Designing a minibinder against an ABM domain-containing protein from Leptospira

The binder covers a surface of the target, an ABM domain-containing protein from Leptospira, where a strand runs alongside helices. The strand offers backbone groups for hydrogen bonding, and the surface around it mixes nonpolar, polar and charged side chains.

Target sequence: MIESLKQVGQELLTLESLPTSTAVEVAIVTCESSNLEHYHEMRKKMLPILKTQKGFLAWRAFQSKTTEGVMMDLLYWEQVEDCHEAGKNLQNTETGKEFFGLMKQTLVFELFERQAL

Starting minibinder, 68 residues: MTEEEVIEELKERQSFFPAFKDDENLRIYPAPADDPDHYLFYVKAKSGLYQFIYSKKGYLLKIRLLAQ

Predicted complex (target, then binder):
Amino acid sequence: MIESLKQVGQELLTLESLPTSTAVEVAIVTCESSNLEHYHEMRKKMLPILKTQKGFLAWRAFQSKTTEGVMMDLLYWEQVEDCHEAGKNLQNTETGKEFFGLMKQTLVFELFERQAL
Amino acid sequence: MTEEEVIEELKERQSFFPAFKDDENLRIYPAPADDPDHYLFYVKAKSGLYQFIYSKKGYLLKIRLLAQ
């Protein structure tokens, strides 16, 4: 059962079938207007690294439609613990330092429990 | 982790945003947390006033911008 969840971590169609124990990391940050393309380029570089982290399921990336430089990232993890360990691993890498260095302000960071509809 | 260890990590954490890196005078105000397994900090940086929640195991759980 757990293996089927790992297999579907890359596809949008399967997120609704994840167990409610799935932790959802919500990050809403600001980024300088001159860095919008760079921020998304770093998302692309971070994704394959995140796929190597224990418990990583999926990443959904968003940009605000009304406020330039406001970015939202939703990351799905098997457990809160996995999210924390991945963050510790990545913040000390050169790629991670470059990505996190683009974040000007953190408006929201919070772990959520997924709830089925 | 002790509260002091978490405060030191918070001060040295470069991965969150440039304002911490550029803010030589971060002010960190510990406060009683509602959850006994949490540390609560109010953090004044150049970029704003923030609420931080850590678990006592040292896991960052929440950051909220309270004021700019």
């Amino acid at each position: 059962m757990i293996e089927s969840l790992k297999q579907v971590g890359q596809e949008l169609l399967t997120l609704e079938s994840l167990p409610t124990s799935t932790a959802v990391e919500v990050a809403i940050v600001t980024c300088e207007s001159s860095n919008l393309e760079h921020y998304h380029e770093m998302r692309k570089k971070m994704l394959p690294i995140l796929k190597t982290q224990k418990g990583f399921l999926a990443w959904r990336a968003f940009q605000s439609k009304t406020t330039e430089g406001v970015m939202m990232d939703l990351l799905y993890w098997e457990q809160v613990e996995d999210c924390h360990e991945a963050g510790k691993n990545l913040q000390n890498t050169e790629t991670g330092k470059e990505f996190f260095g683009l974040m000007k302000q953190t408006l929201v960071f919070e772990l959520f429990e997924r709830q089925a509809l | 982790m002790t509260e002091e260890e978490v405060i030191e990590e918070l001060k040295e954490r470069q991965s969150f945003f440039p304002a911490f890196k550029d803010d030589e005078n971060l002010r960190i105000y510990p406060a009683p947390a509602d959850d006994p397994d949490h540390y609560l900090f109010y953090v004044k940086a150049k970029s704003g006033l923030y609420q931080f929640i850590y678990s006592k195991k040292g896991y960052l759980l929440k950051i909220r911008l309270l004021a700019q």

All structures and binding outcomes here are computed predictions, not measurements.

The binder's fourth strand pairs with the target strand through backbone hydrogen bonds, from binder I63 to target F109 and from binder L65 to target L107. Each trial edits the working design, the best sequence so far.

Trial 1. Seemingly, the L60F/R64L variant's predicted affinity is lower than the starting design's. Originally, loop residue L60 rests against target F109, while strand residue R64 touches target V108 and forms a salt bridge with E110. Leucine cannot supply that charge pairing, but the variant has no reliable placement, and either edit could be responsible.

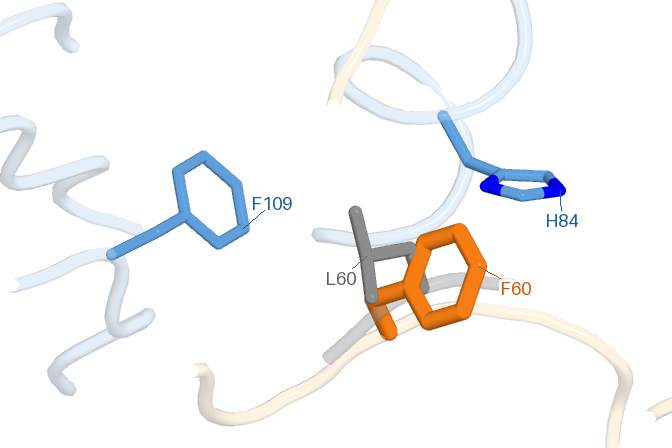
L60F beside target H84 and F109, with the old side chain gray, the new one orange and target residues blue. In every panel, a dashed line is a polar contact in that particular model; the discussion ignores those that don't recur across predictions.

Trial 2. The edits E9Q/Y59N/L61I/L65M give a binder predicted to be looser than the working design. Binder E9 and L61 contribute little direct contact beforehand, whereas Y59 lies against target H84 and L65 against target L107. Disturbing that packing may matter, although the new binding geometry is uncertain.

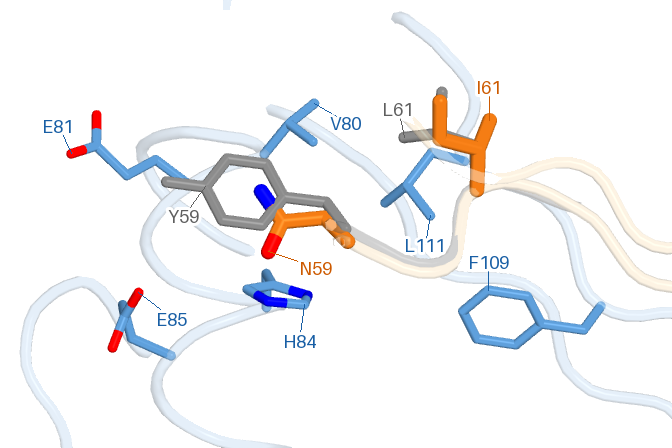
Y59N/L61I, overlaid on the earlier design's pose, near target V80, H84, F109 and L111.

Trial 3. For this binder, S47N/Y50L/L65H/Q68H hinders predicted binding. The edits surround target Q105, which hydrogen-bonds with binder S47 and Q68 and is grazed by Y50. Histidine at 65 also puts a polar ring where leucine meets target L107, plausibly a poorer match, but no dependable complex emerges to show it.

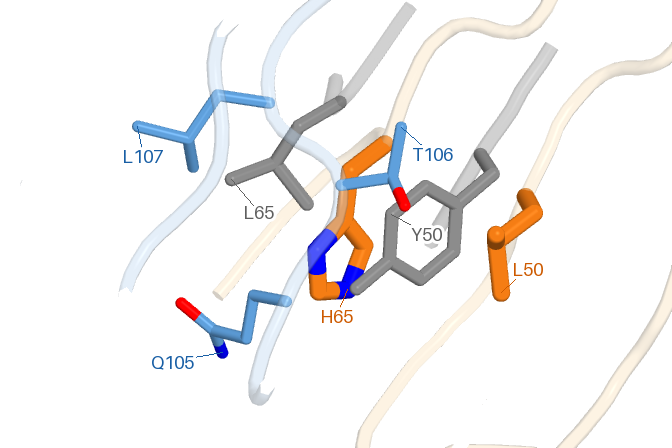
L65H/Y50L beside target Q105, T106 and L107.

Trial 4. With R13M/F17W, the modelled association seems to deteriorate. R13, in the binder's first helix, only brushes target Q91, and F17, in the following loop, only brushes target T106. The edits remove a charge and enlarge a ring, but such faint contacts do not explain why the variant lacks a clear placement.

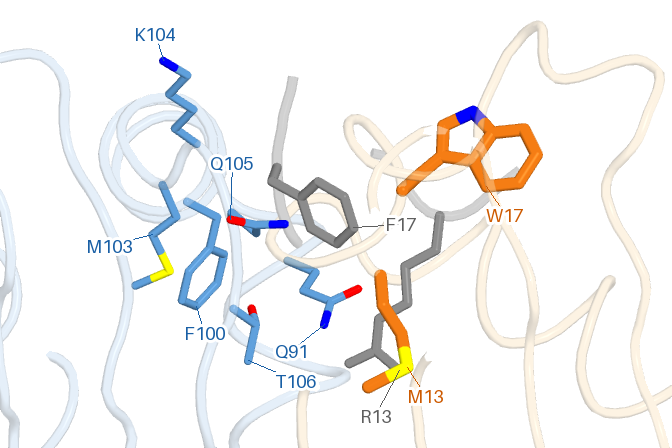
R13M/F17W near target Q91, F100, M103 and T106.

Trial 5. Carrying F16V/K62A, the binder is predicted to be far stronger than the working design. Helix residue F16 only skims target F100 and M103, whereas valine packs against F100. On the strand, alanine keeps lysine's contact with target E110. Binder R13, F17 and P18 gain packing against target Q91, F100 and M103, respectively. Smaller side chains may let the helix and loop settle closer, though neither edit is tested alone. Both are carried forward.

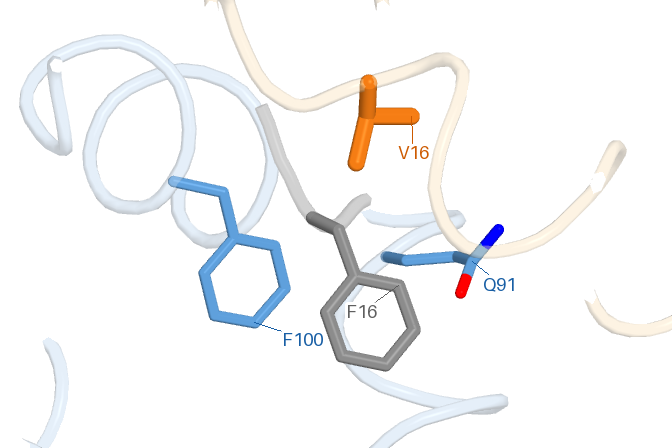
F16V beside target Q91 and F100, with the old binder overlaid on the new pose.

Trial 6. The E9N/V16F/A62Q/L65Q variant's computed affinity is far lower than the new working design's, and its position on the target is unresolved. Binder E9 is peripheral, but the other edits restore bulk at 16 and 62 and replace the leucine lying against target Q105 and L107 with a polar amide. Any of these could spoil the fit.

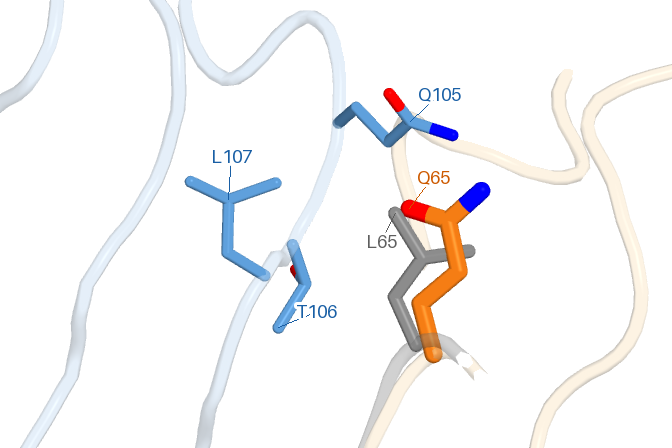
L65Q, overlaid on the earlier design's pose, beside target Q105, T106 and L107.

Trial 7. R13H/V16N/A62I/L65M yields a much looser predicted binder, with no trustworthy pose. In the working design, R13 hydrogen-bonds to target H84 and V16 meets target F100. Polar asparagine probably suits that aromatic surface poorly, though changes to the binder's packing at 13, 62 and 65 may also contribute.

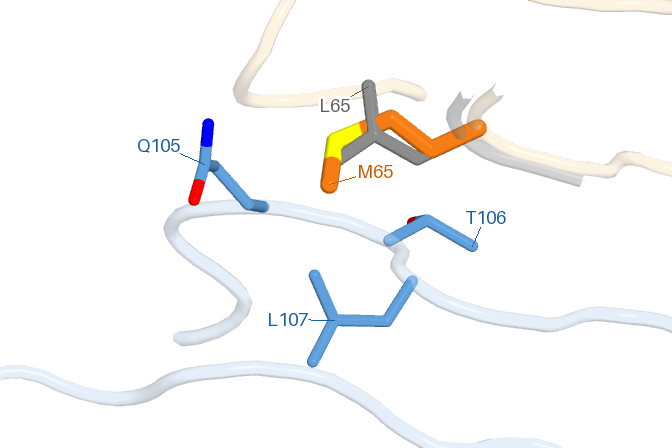
L65M beside target Q105, T106 and L107.

Trial 8. For this binder, F17A/R64K greatly hinders predicted binding. Lysine at 64 preserves the salt bridge to target E110, whereas alanine at 17 loses the ring's packing against target F100 and M103. The lost nonpolar contact is the likelier cause, and a new salt bridge from binder E9 to target K88 does not compensate.

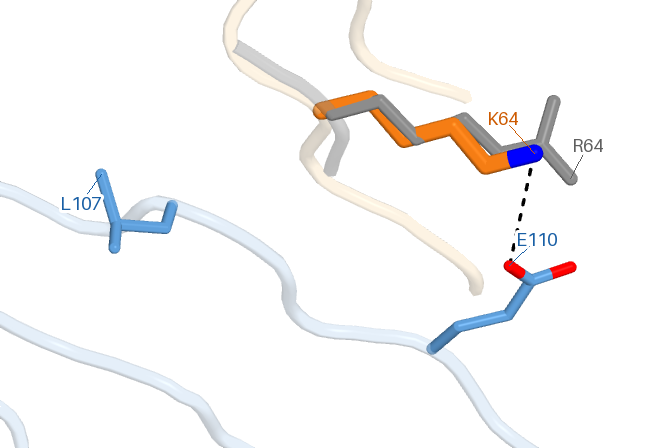
R64K beside target L107 and E110.

Trial 9. With R13Y/I63E, the computed association weakens. Tyrosine lies against target G87 and Q91 but lacks arginine's hydrogen bond to H84. Glutamate at 63 retains contact with target T106 and the backbone bond to F109, yet loses isoleucine's packing against that ring. Either loss could account for the decline.

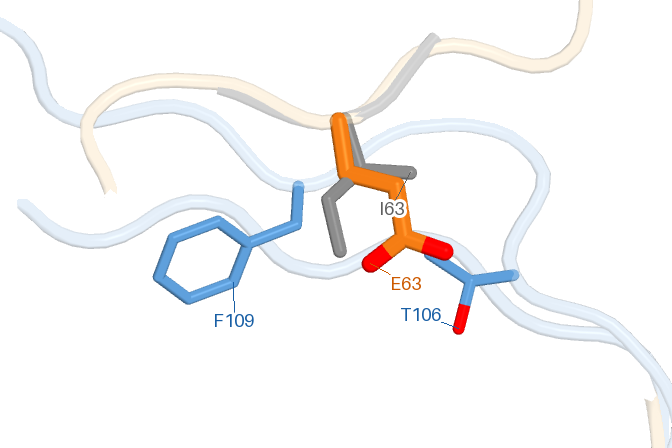
I63E beside target T106 and F109.

Trial 10. Carrying D34P/I63E, the binder is expected to be weaker than the working design. Loop position 34 has no stable target contact in either form, and E63 again gives up packing against target F109. Binder R13 also releases target H84 and Q91, and binder F17 releases M103, suggesting a shift beyond the edited sites.

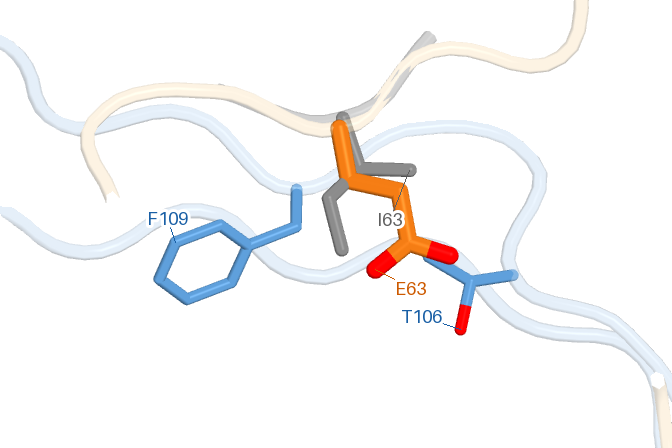
I63E with target T106 and F109.

Trial 11. The R13Y/Q68R variant's predicted affinity is lower than the working design's. Arginine at the binder's terminus maintains the hydrogen bond to target Q105, while Y13 loses the bond to target H84 and scarcely reaches Q91. Position 13 thus seems the likelier source of the decline, which comes despite new bonds from binder E9 and L60 to target K88 and H84.

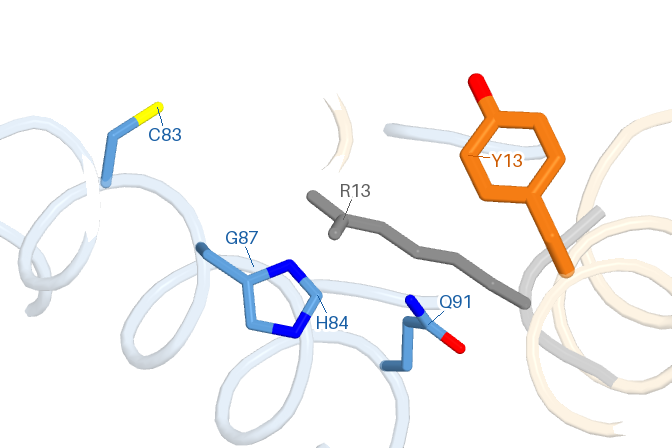
R13Y near target C83, H84, G87 and Q91.

Trial 12. R13Y/V16F/A62K/I63V produces a far looser binder in the prediction. Each new side chain finds the target: Y13 at K88 and Q91, F16 at G87, Q91 and F100, K62 at E110, and V63 at F109. However, binder F17 loses target F100 and M103, and binder Y50 loses its hydrogen bond to Q105. Larger residues may make their own contacts while displacing more useful ones.

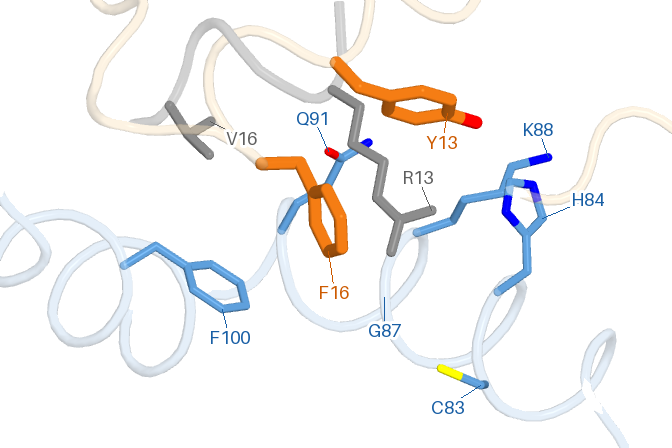
R13Y/V16F near target G87, K88, Q91 and F100.

Trial 13. Here, R13M/A62K sharply hinders modelled binding. Methionine abandons arginine's contacts with target H84 and Q91. Lysine still touches target E110, but binder Y50 loses its hydrogen bond to target Q105, and binder L65 its packing there. Because V16 remains, valine evidently cannot secure the earlier gain regardless of other changes.

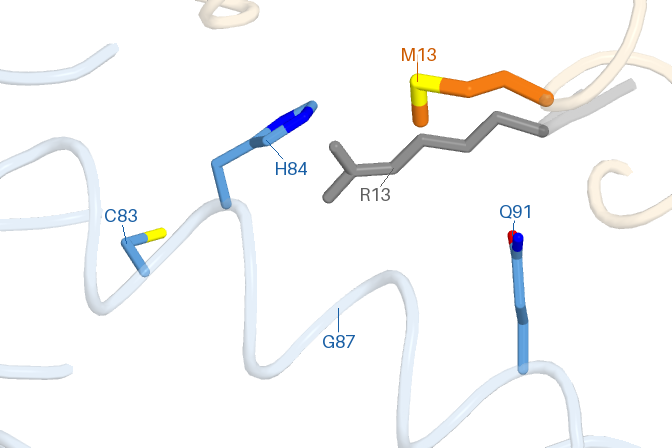
R13M near target C83, H84, G87 and Q91.

Trial 14. With R13Y/F17L/G58S/L65I, the predicted association deteriorates severely, leaving no credible bound arrangement. Binder G58 only grazes target H84, but R13, F17 and L65 all engage the target. Leucine at 17 and isoleucine at 65 remain nonpolar, so shape may matter as well as polarity, although the effects cannot be separated.

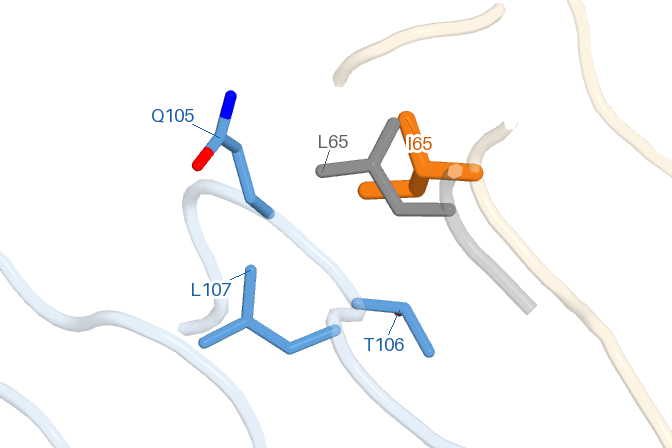
L65I beside target Q105, T106 and L107.

Trial 15. Carrying E12D/R13E/A19G/Y59Q, the binder is predicted to be much weaker. Positions 12 and 13 both lose target Q91, and glutamine at 59 keeps target E81 and H84 but loses tyrosine's contact with V80. Position 19 stays marginal, yet neighbouring P18 shifts toward target K104 and Q105, and binder F17 leaves F100 and M103. The helix and loop appear to have slipped.

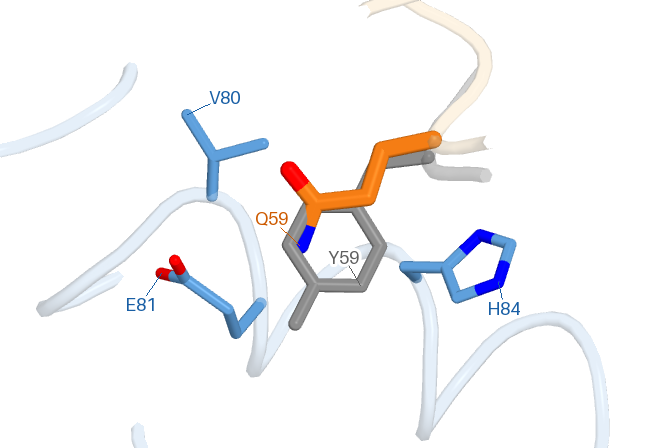
Y59Q beside target V80, E81 and H84.

Trial 16. The Q14L/D34P/K46E/I63E variant's predicted affinity is higher than the working design's. Positions 14, 34 and 46 make no lasting target contact, and E63 again loses packing against target F109. Binder E9 gains a salt bridge to target K88 and binder E12 a hydrogen bond to Q91, while R13 releases target H84 and Q91. Only Q14L/K46E distinguishes this variant from trial 10, so that pair makes the difference, perhaps indirectly through helix stability or overall charge. All four edits are carried forward.

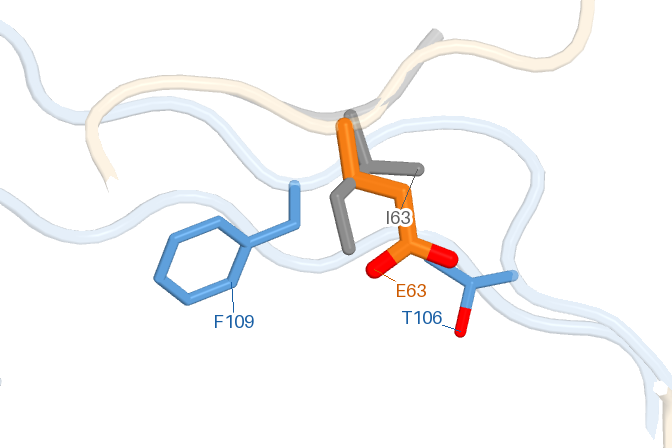
I63E near target T106 and F109.

Trial 17. E12D/R13Y/S47D/Q68R gives a binder predicted to be about as tight as the working design. The shorter D12 loses the hydrogen bond to target Q91, and position 13 remains peripheral. D47 packs against and hydrogen-bonds to target Q105, while binder positions 50, 65 and 68 loosen their hold on it. Gains and losses may cancel, and the edits are not kept.

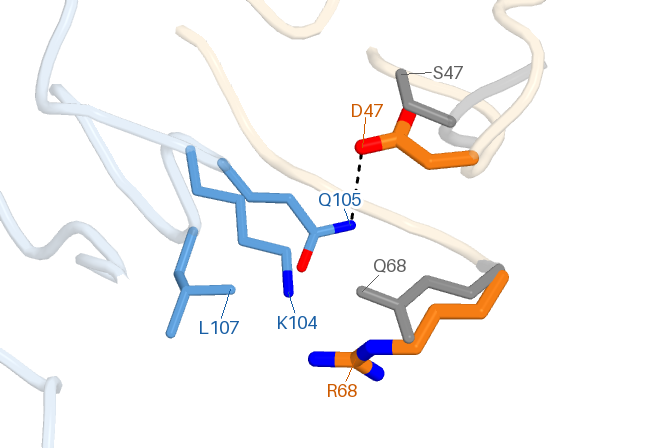
S47D/Q68R beside target K104, Q105 and L107.

The best design overall comes from trial 16. It carries Q14L/F16V/D34P/K46E/K62A/I63E and is predicted to bind far better than the start.

Final sequence: MTEEEVIEELKERLSVFPAFKDDENLRIYPAPAPDPDHYLFYVKAESGLYQFIYSKKGYLLAERLLAQ

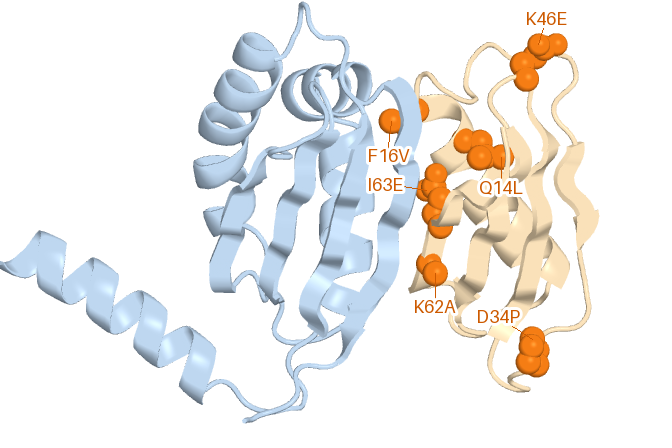
The final complex, with the target pale blue, the binder pale orange and side chains that differ from the start as orange spheres.

The predictions favor a binder that pairs with the target's strand, here through backbone bonds from binder positions 61, 63 and 65 to target L111, F109 and L107. Along that strand they favor a small residue at 62, a positive charge at 64 facing target E110, and leucine at 65. Position 63 accepts glutamate in the right company, with no evidence that it helps alone.

Beside the strand, they favor compact, nonpolar V16, aromatic F17 and P18 over the target patch formed by F100, G101 and M103. Aromatic Y59 covers target V80, E81 and H84, acidic E9 and E12 meet target K88 and Q91, and polar residues at 47, 50 and 68 surround target Q105. They disfavor combinations that restore bulk at 16 or 62, shrink F17 or replace L65. Since every trial combines edits, these preferences are firmer for the interface as a whole than for any single position.